Designing a minibinder for an acyl carrier protein

The target is the acyl carrier protein of Candidatus Borkfalkia ceftriaxoniphila.

Target sequence: MEAENTVRNIVWQNCNGGEMPELDTELKDLNLDSLSFIAVIVGLEEAFGFEFKDEELNVYGYRTVRDLLSRVQKSREDITCII

Starting binder sequence: SNLEKAKAKLEREARELRRKLKEEEKVVKKEIKTPEQKKAFAKKAEIEKAEAKEKRSKAKELLKKNPNDKILKNIIREFRILILFIIMLLLLVQ

All structures and binding outcomes here are computed predictions, and none is measured.

1. The first mutant combines the binder swaps S57→A and L91→N, and its predicted grip on the target tightens. Position 57, in helix 2, has no lasting contact with the target as either serine or alanine. In helix 3, L91 only grazes target D54 and L57, whereas N91 donates a hydrogen bond to the backbone of L57. A polar amide may suit this exposed backbone better than leucine does, but the swaps arrive together and neither can claim the gain. Both are kept, and this mutant becomes the parent, the best design so far and the one on which new swaps are made.

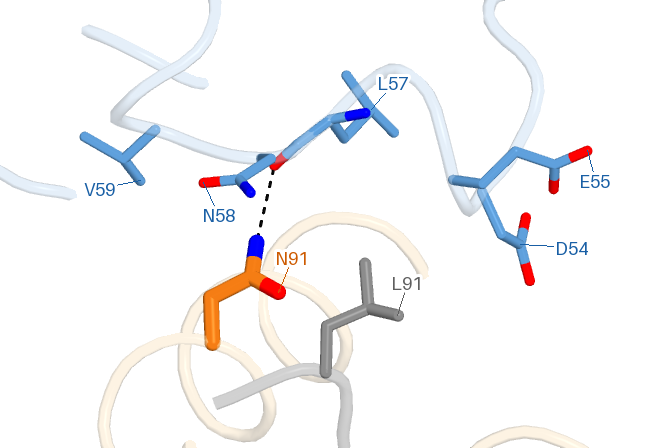
The L91→N swap near target D54, E55, L57, N58 and V59, with the old side chain in gray, the new one in orange and target residues in blue. These views use one predicted model apiece and draw its polar contacts as dashes; the text goes by what most predictions agree on, which may be fewer bonds.

2. The R56→H mutant should bind the target more avidly than the parent. In helix 2, R56 forms a salt bridge with target E51, while H56 makes no persistent contact. Binder K49 and K53 also lose their salt bridges to target D54, and binder R80 its hydrogen bond to the backbone of F52. In exchange, binder R18 and K22 settle against target L35, and R80 against V42. The histidine's own contacts cannot explain the gain; perhaps releasing the charge pairs lets the binder sit better on the hydrophobic surface. H56 joins the parent.

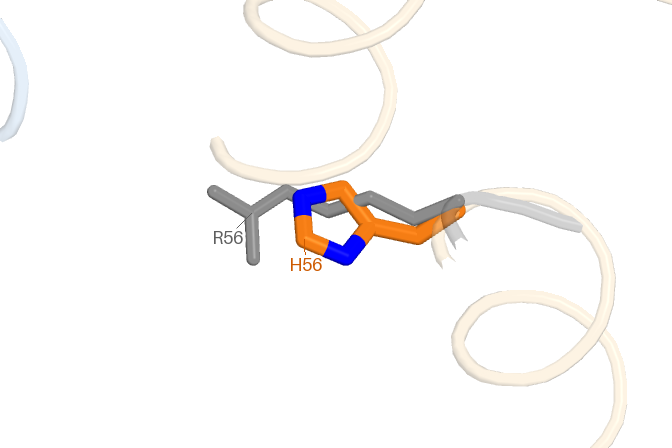
The R56→H swap, with the old binder laid onto the new pose and no target residue close enough to be drawn.

3. The swap E25→Y probably makes a far worse binder. From helix 1, E25 hydrogen-bonds to target S34, whereas Y25 merely rests against that serine. A carboxylate is a good acceptor for a serine hydroxyl, and a bulky ring seems a poor substitute, although one lost bond may not account for so large a drop. The parent keeps E25.

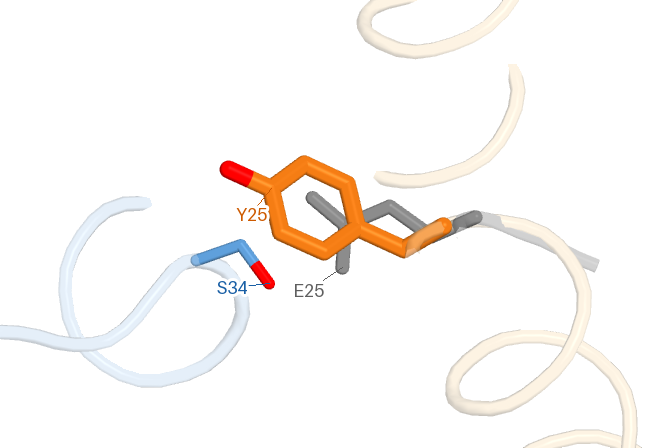
The E25→Y swap beside target S34.

4. Given K22→Y, the expectation is diminished binding. K22, also in helix 1, lies against target L35, which Y22 only brushes. Lysine has a flexible hydrocarbon stem that can fit along a leucine, and a rigid ring apparently does this less well. The swap is dropped.

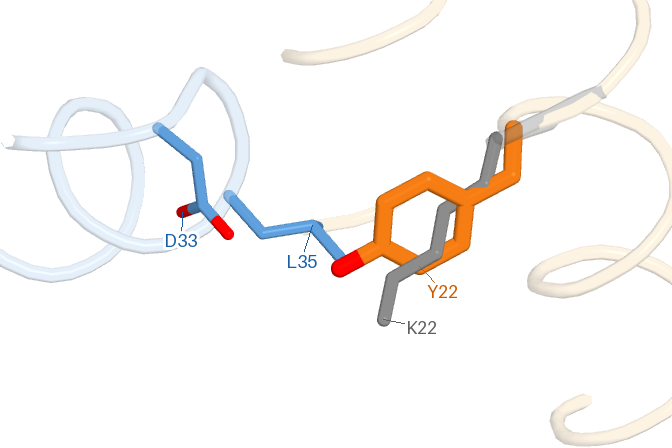
The K22→Y swap near target D33 and L35.

5. Taken alone, I81→Y may well leave the binder holding the target less tightly than the parent does. In helix 3, I81 nestles among target I38, A39 and V42, but Y81 retains only I38. In helix 1, binder R18 and K22 leave target L35, and E25 loses its bond to S34. Salt bridges form instead from binder K49 and K53 to target D54, and from binder K60 to E51. The ring is probably too large for this spot and displaces the binder, at a cost the new charge pairs do not repay. I81 stays.

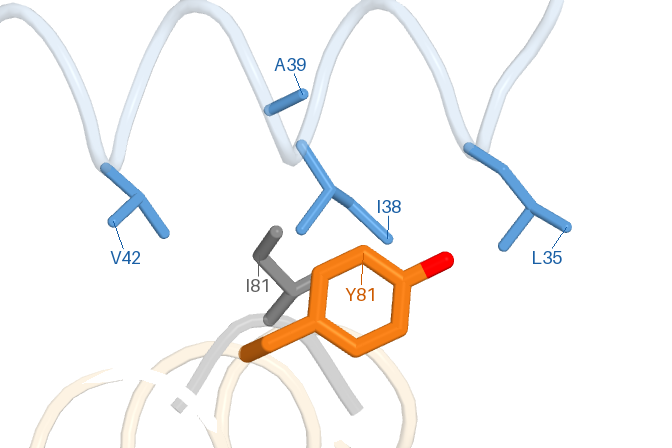
The I81→Y swap among target L35, I38, A39 and V42.

6. Here R18→Y and N91→Y are examined together. Predicted binding falls sharply. R18 in helix 1 leans on target L35, which Y18 scarcely reaches. N91, which in this parent hydrogen-bonds to the backbone of target D54, gives way to a tyrosine lying against N58 and Y60. Binder K22 loses target L35, E25 loses S34, and R80 loses its salt bridge to E51, while the lysine salt bridges of the I81→Y mutant reappear. Helix 1 again seems to be pulled off its site, but the blame cannot be divided between the tyrosines. Neither is kept.

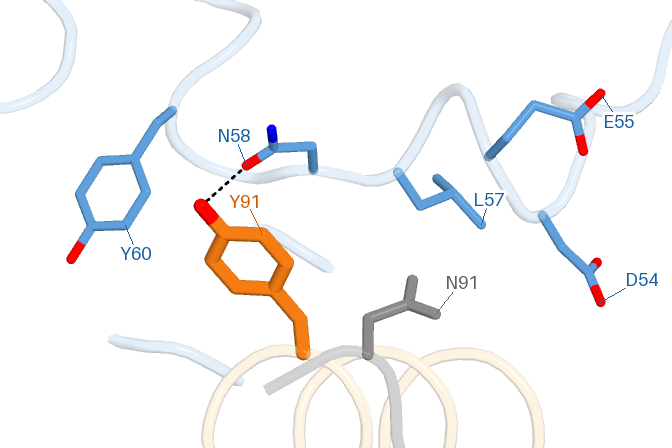
The N91→Y swap near target D54, E55, L57, N58 and Y60.

7. With K22→E, the modelled grip on the target loosens. E22 still lies against target L35, as the lysine does. Elsewhere, binder F85 shifts from target S34 to I38, binder R80 loses its salt bridge to E51, and binder N91 loses its bond to the backbone of D54. Contact with L35 is evidently not enough. The target is acidic and carries D33 nearby, so a negative charge may be unwelcome here. The parent retains K22.

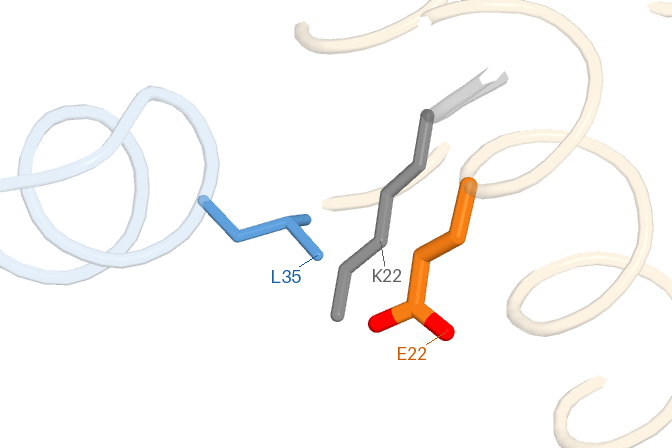
The K22→E swap beside target L35.

8. The I81→S mutant should bind less avidly than the parent. Where isoleucine fills the space by target I38, A39 and V42, serine only skims I38 and V42. Binder R18 and K22 lose target L35, and R80 loses E51. Once more, binder K49 and K53 pair with target D54, and K60 with E51. A small polar residue and a large aromatic one thus give similar rearrangements, which suggests that position 81 needs a hydrophobic side chain of moderate size to seat the binder. The swap is discarded.

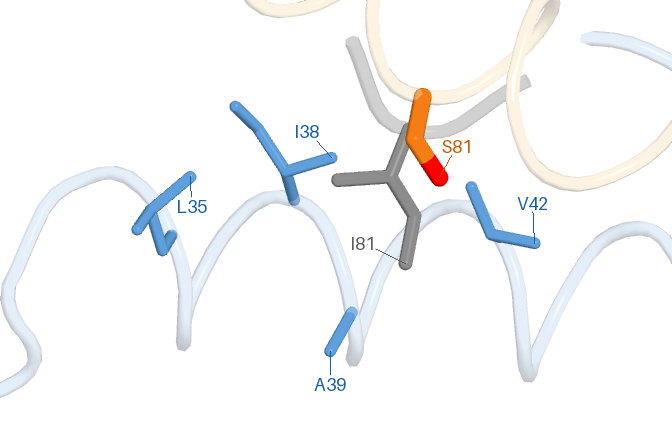
The I81→S swap among target L35, I38, A39 and V42.

9. The swap L84→K probably yields a better binder. In helix 3, L84 contacts target I38 and L57. K84 keeps L57, trades I38 for V42, and adds a salt bridge to E45. Around it, binder R80 gains a salt bridge to target E46 and gives up the one to E51, while binder F85 picks up target I38 and M88 picks up L57. Lysine plausibly suits this border between hydrophobic and acidic surface because its stem covers the one while its amino group reaches the other. K84 is carried forward in the new parent.

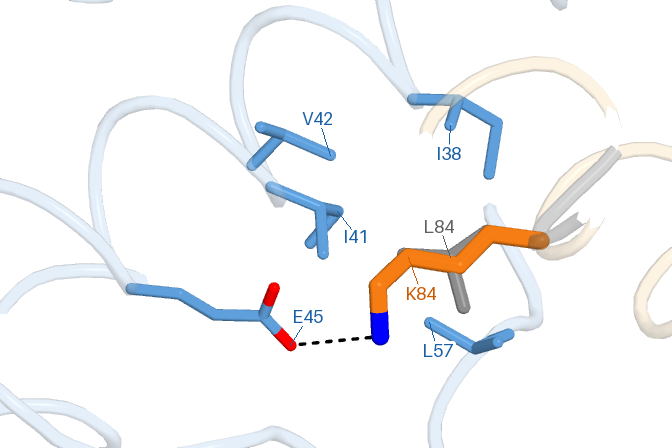
The L84→K swap among target I38, I41, V42, E45 and L57.

10. Given I81→V, binding is expected to be essentially unaltered. Valine loses the contact with target A39 but holds on to I38 and V42. Unlike tyrosine or serine, it preserves the branched, aliphatic character of isoleucine, and that appears to be sufficient. With no clear gain, the parent keeps I81.

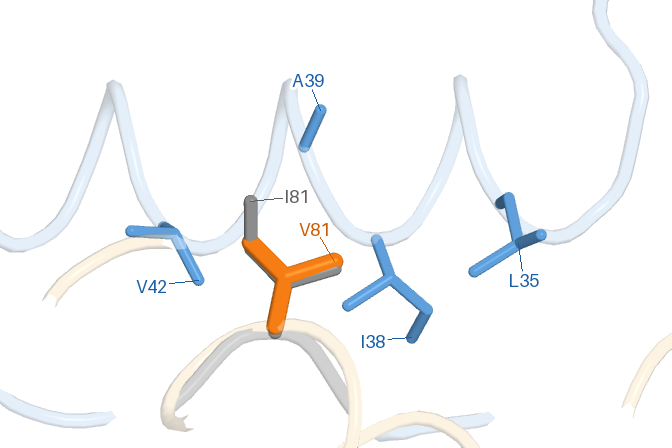
The I81→V swap among target L35, I38, A39 and V42.

11. On its own, the K22→L mutant may well bind as tightly as the parent. Leucine sits against target L35 just as lysine does, and binder F85 loses its contact with target I38 at no evident cost. A positive charge therefore seems unnecessary at position 22. Read alongside the tyrosine and glutamate mutants, the result points to a need for aliphatic contact without negative charge. K22 remains.

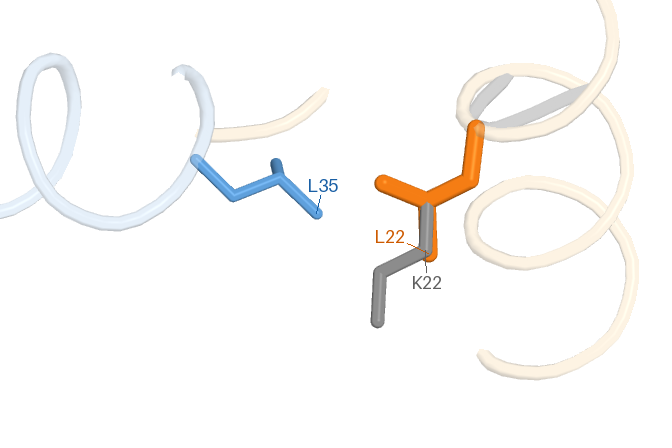
The K22→L swap beside target L35.

12. Next, K22→F and R77→H are examined as a pair. Computed binding is diminished. F22 fails to maintain the lysine's contact with target L35. In helix 3, R77 lies along target V42 and E46 and forms a salt bridge with E46, whereas the shorter, mostly neutral H77 offers only a hydrogen bond to E46. Binder F85 also loses target I38. Either swap could be costly, since the first echoes K22→Y and the second removes a charge pair, but this mutant cannot separate them. Both are dropped.

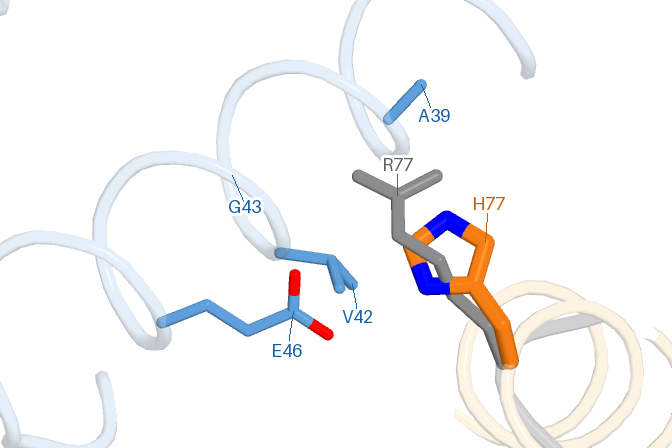
The R77→H swap near target A39, V42, G43 and E46.

13. With N91→S, the predicted grip neither tightens nor loosens appreciably. In the current parent, N91 hydrogen-bonds to the backbone of target D54 and L57, while S91 makes no lasting contact. These bonds apparently add little, which cautions against crediting the first mutant's gain to the asparagine's hydrogen bonding. A bond seen in a structure need not be one that binding depends on. The parent stays as it is.

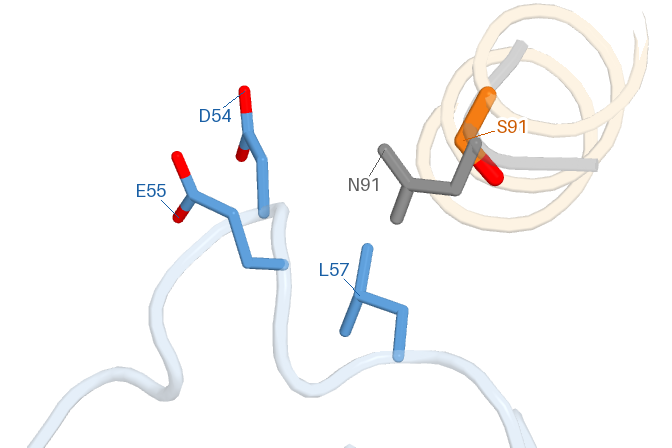
The N91→S swap near target D54, E55 and L57.

14. The mutant carrying E25→S and L82→I should bind less avidly than the parent. S25 no longer reaches target S34, the glutamate's hydrogen-bond partner, and I82 in helix 3 gives up the leucine's faint contact with target L35. Binder K22 turns from target L35 to a salt bridge with D33, binder R80 leaves V42, and binder M88 gains F37. The loss agrees with E25→Y in suggesting that the bond to S34 matters, though L82→I may contribute. Neither swap is retained.

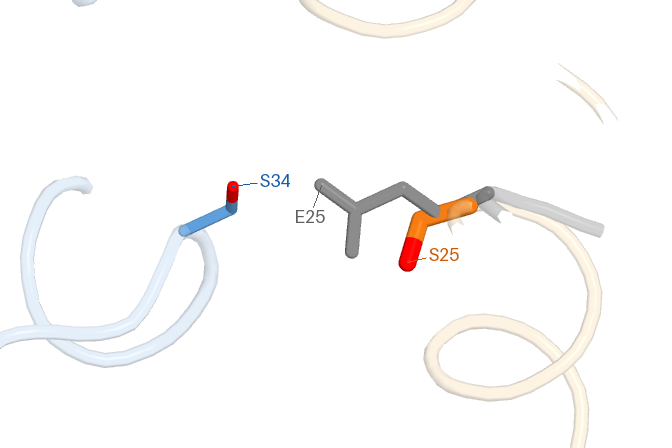
The E25→S swap beside target S34.

15. Together, K29→H and M88→K probably make a worse binder. K29 in helix 1 just grazes target S34, and H29 has no consistent contact. M88 in helix 3 fits against target S34, I38 and L57, but K88 loses I38 and only brushes the others. Binder R77 also lies less closely along target E46. Unlike K84, this lysine finds no acidic partner to offset placing a charge on hydrophobic surface. That is a plausible cause, although the swaps are not tested separately. The parent keeps K29 and M88.

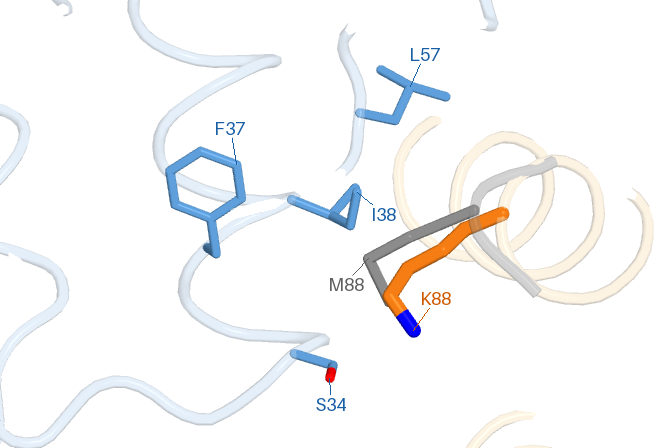
The M88→K swap among target S34, F37, I38 and L57.

16. Given F85→Y, predicted binding is about the same. In helix 3, F85 covers target S34, L35 and I38. Y85 keeps S34 and L35 but not I38, and binder R80 loses its contact with target V42. The shared aromatic ring seems to do the useful work, with the added hydroxyl tolerated. F85 stays.

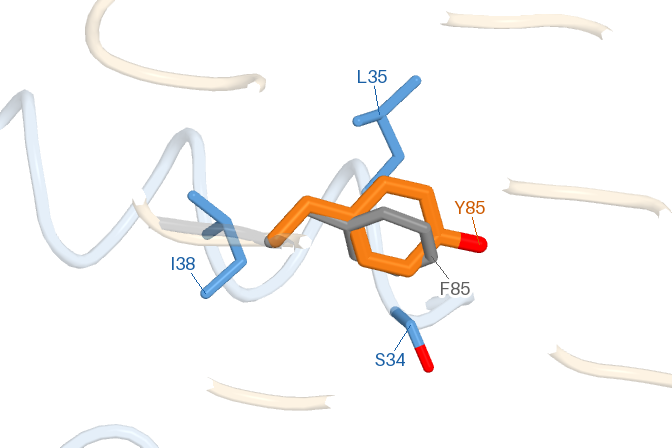
The F85→Y swap among target S34, L35 and I38.

The best design overall is the parent established by mutant 9, carrying R56→H, S57→A, L84→K and L91→N. It is predicted to bind far better than the starting binder, and its interface is modelled with confidence.

Final binder sequence: SNLEKAKAKLEREARELRRKLKEEEKVVKKEIKTPEQKKAFAKKAEIEKAEAKEKHAKAKELLKKNPNDKILKNIIREFRILIKFIIMLLNLVQ

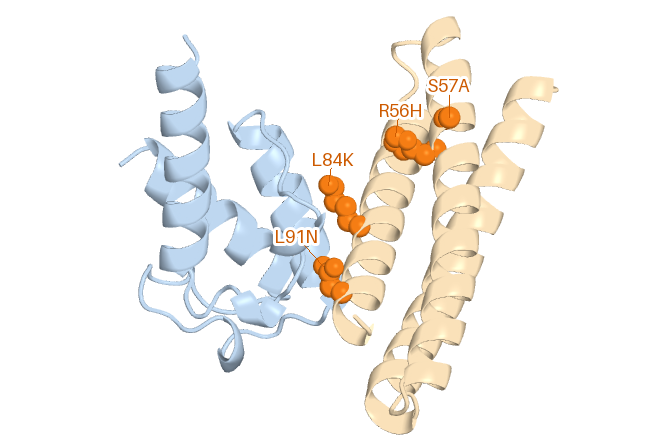
The whole final complex, with the target in pale blue, the binder in pale orange and the side chains that differ from the start as orange spheres.

For this target, the predictions favor a binder that lays helix 3 across the hydrophobic surface of target L35, I38, A39, V42 and L57. Binder position 81 does best with a branched aliphatic residue, isoleucine or valine, and poorly with tyrosine or serine. Position 85 accepts phenylalanine or tyrosine, and position 88 is probably best left hydrophobic. Binder I87 also lies against target D54 and L57, though it is untested. At the acidic border formed by target E45 and E46, the favored arrangement is long, positive side chains at binder positions 77, 80 and 84, with the direct evidence coming from K84. Position 91 accepts either asparagine or serine.

On helix 1, the predictions favor glutamate at position 25 to hydrogen-bond with target S34, and lysine or leucine at 22 lying with binder R18 against target L35. They disfavor a negative charge at 22, and every mutant with an aromatic ring at 18, 22 or 25 fares worse, though some carry a second swap. They also give little reason to pursue salt bridges from binder K49, K53, R56 or K60 to target E51 and D54, since these tend to appear when helix 1 loses its hold on L35.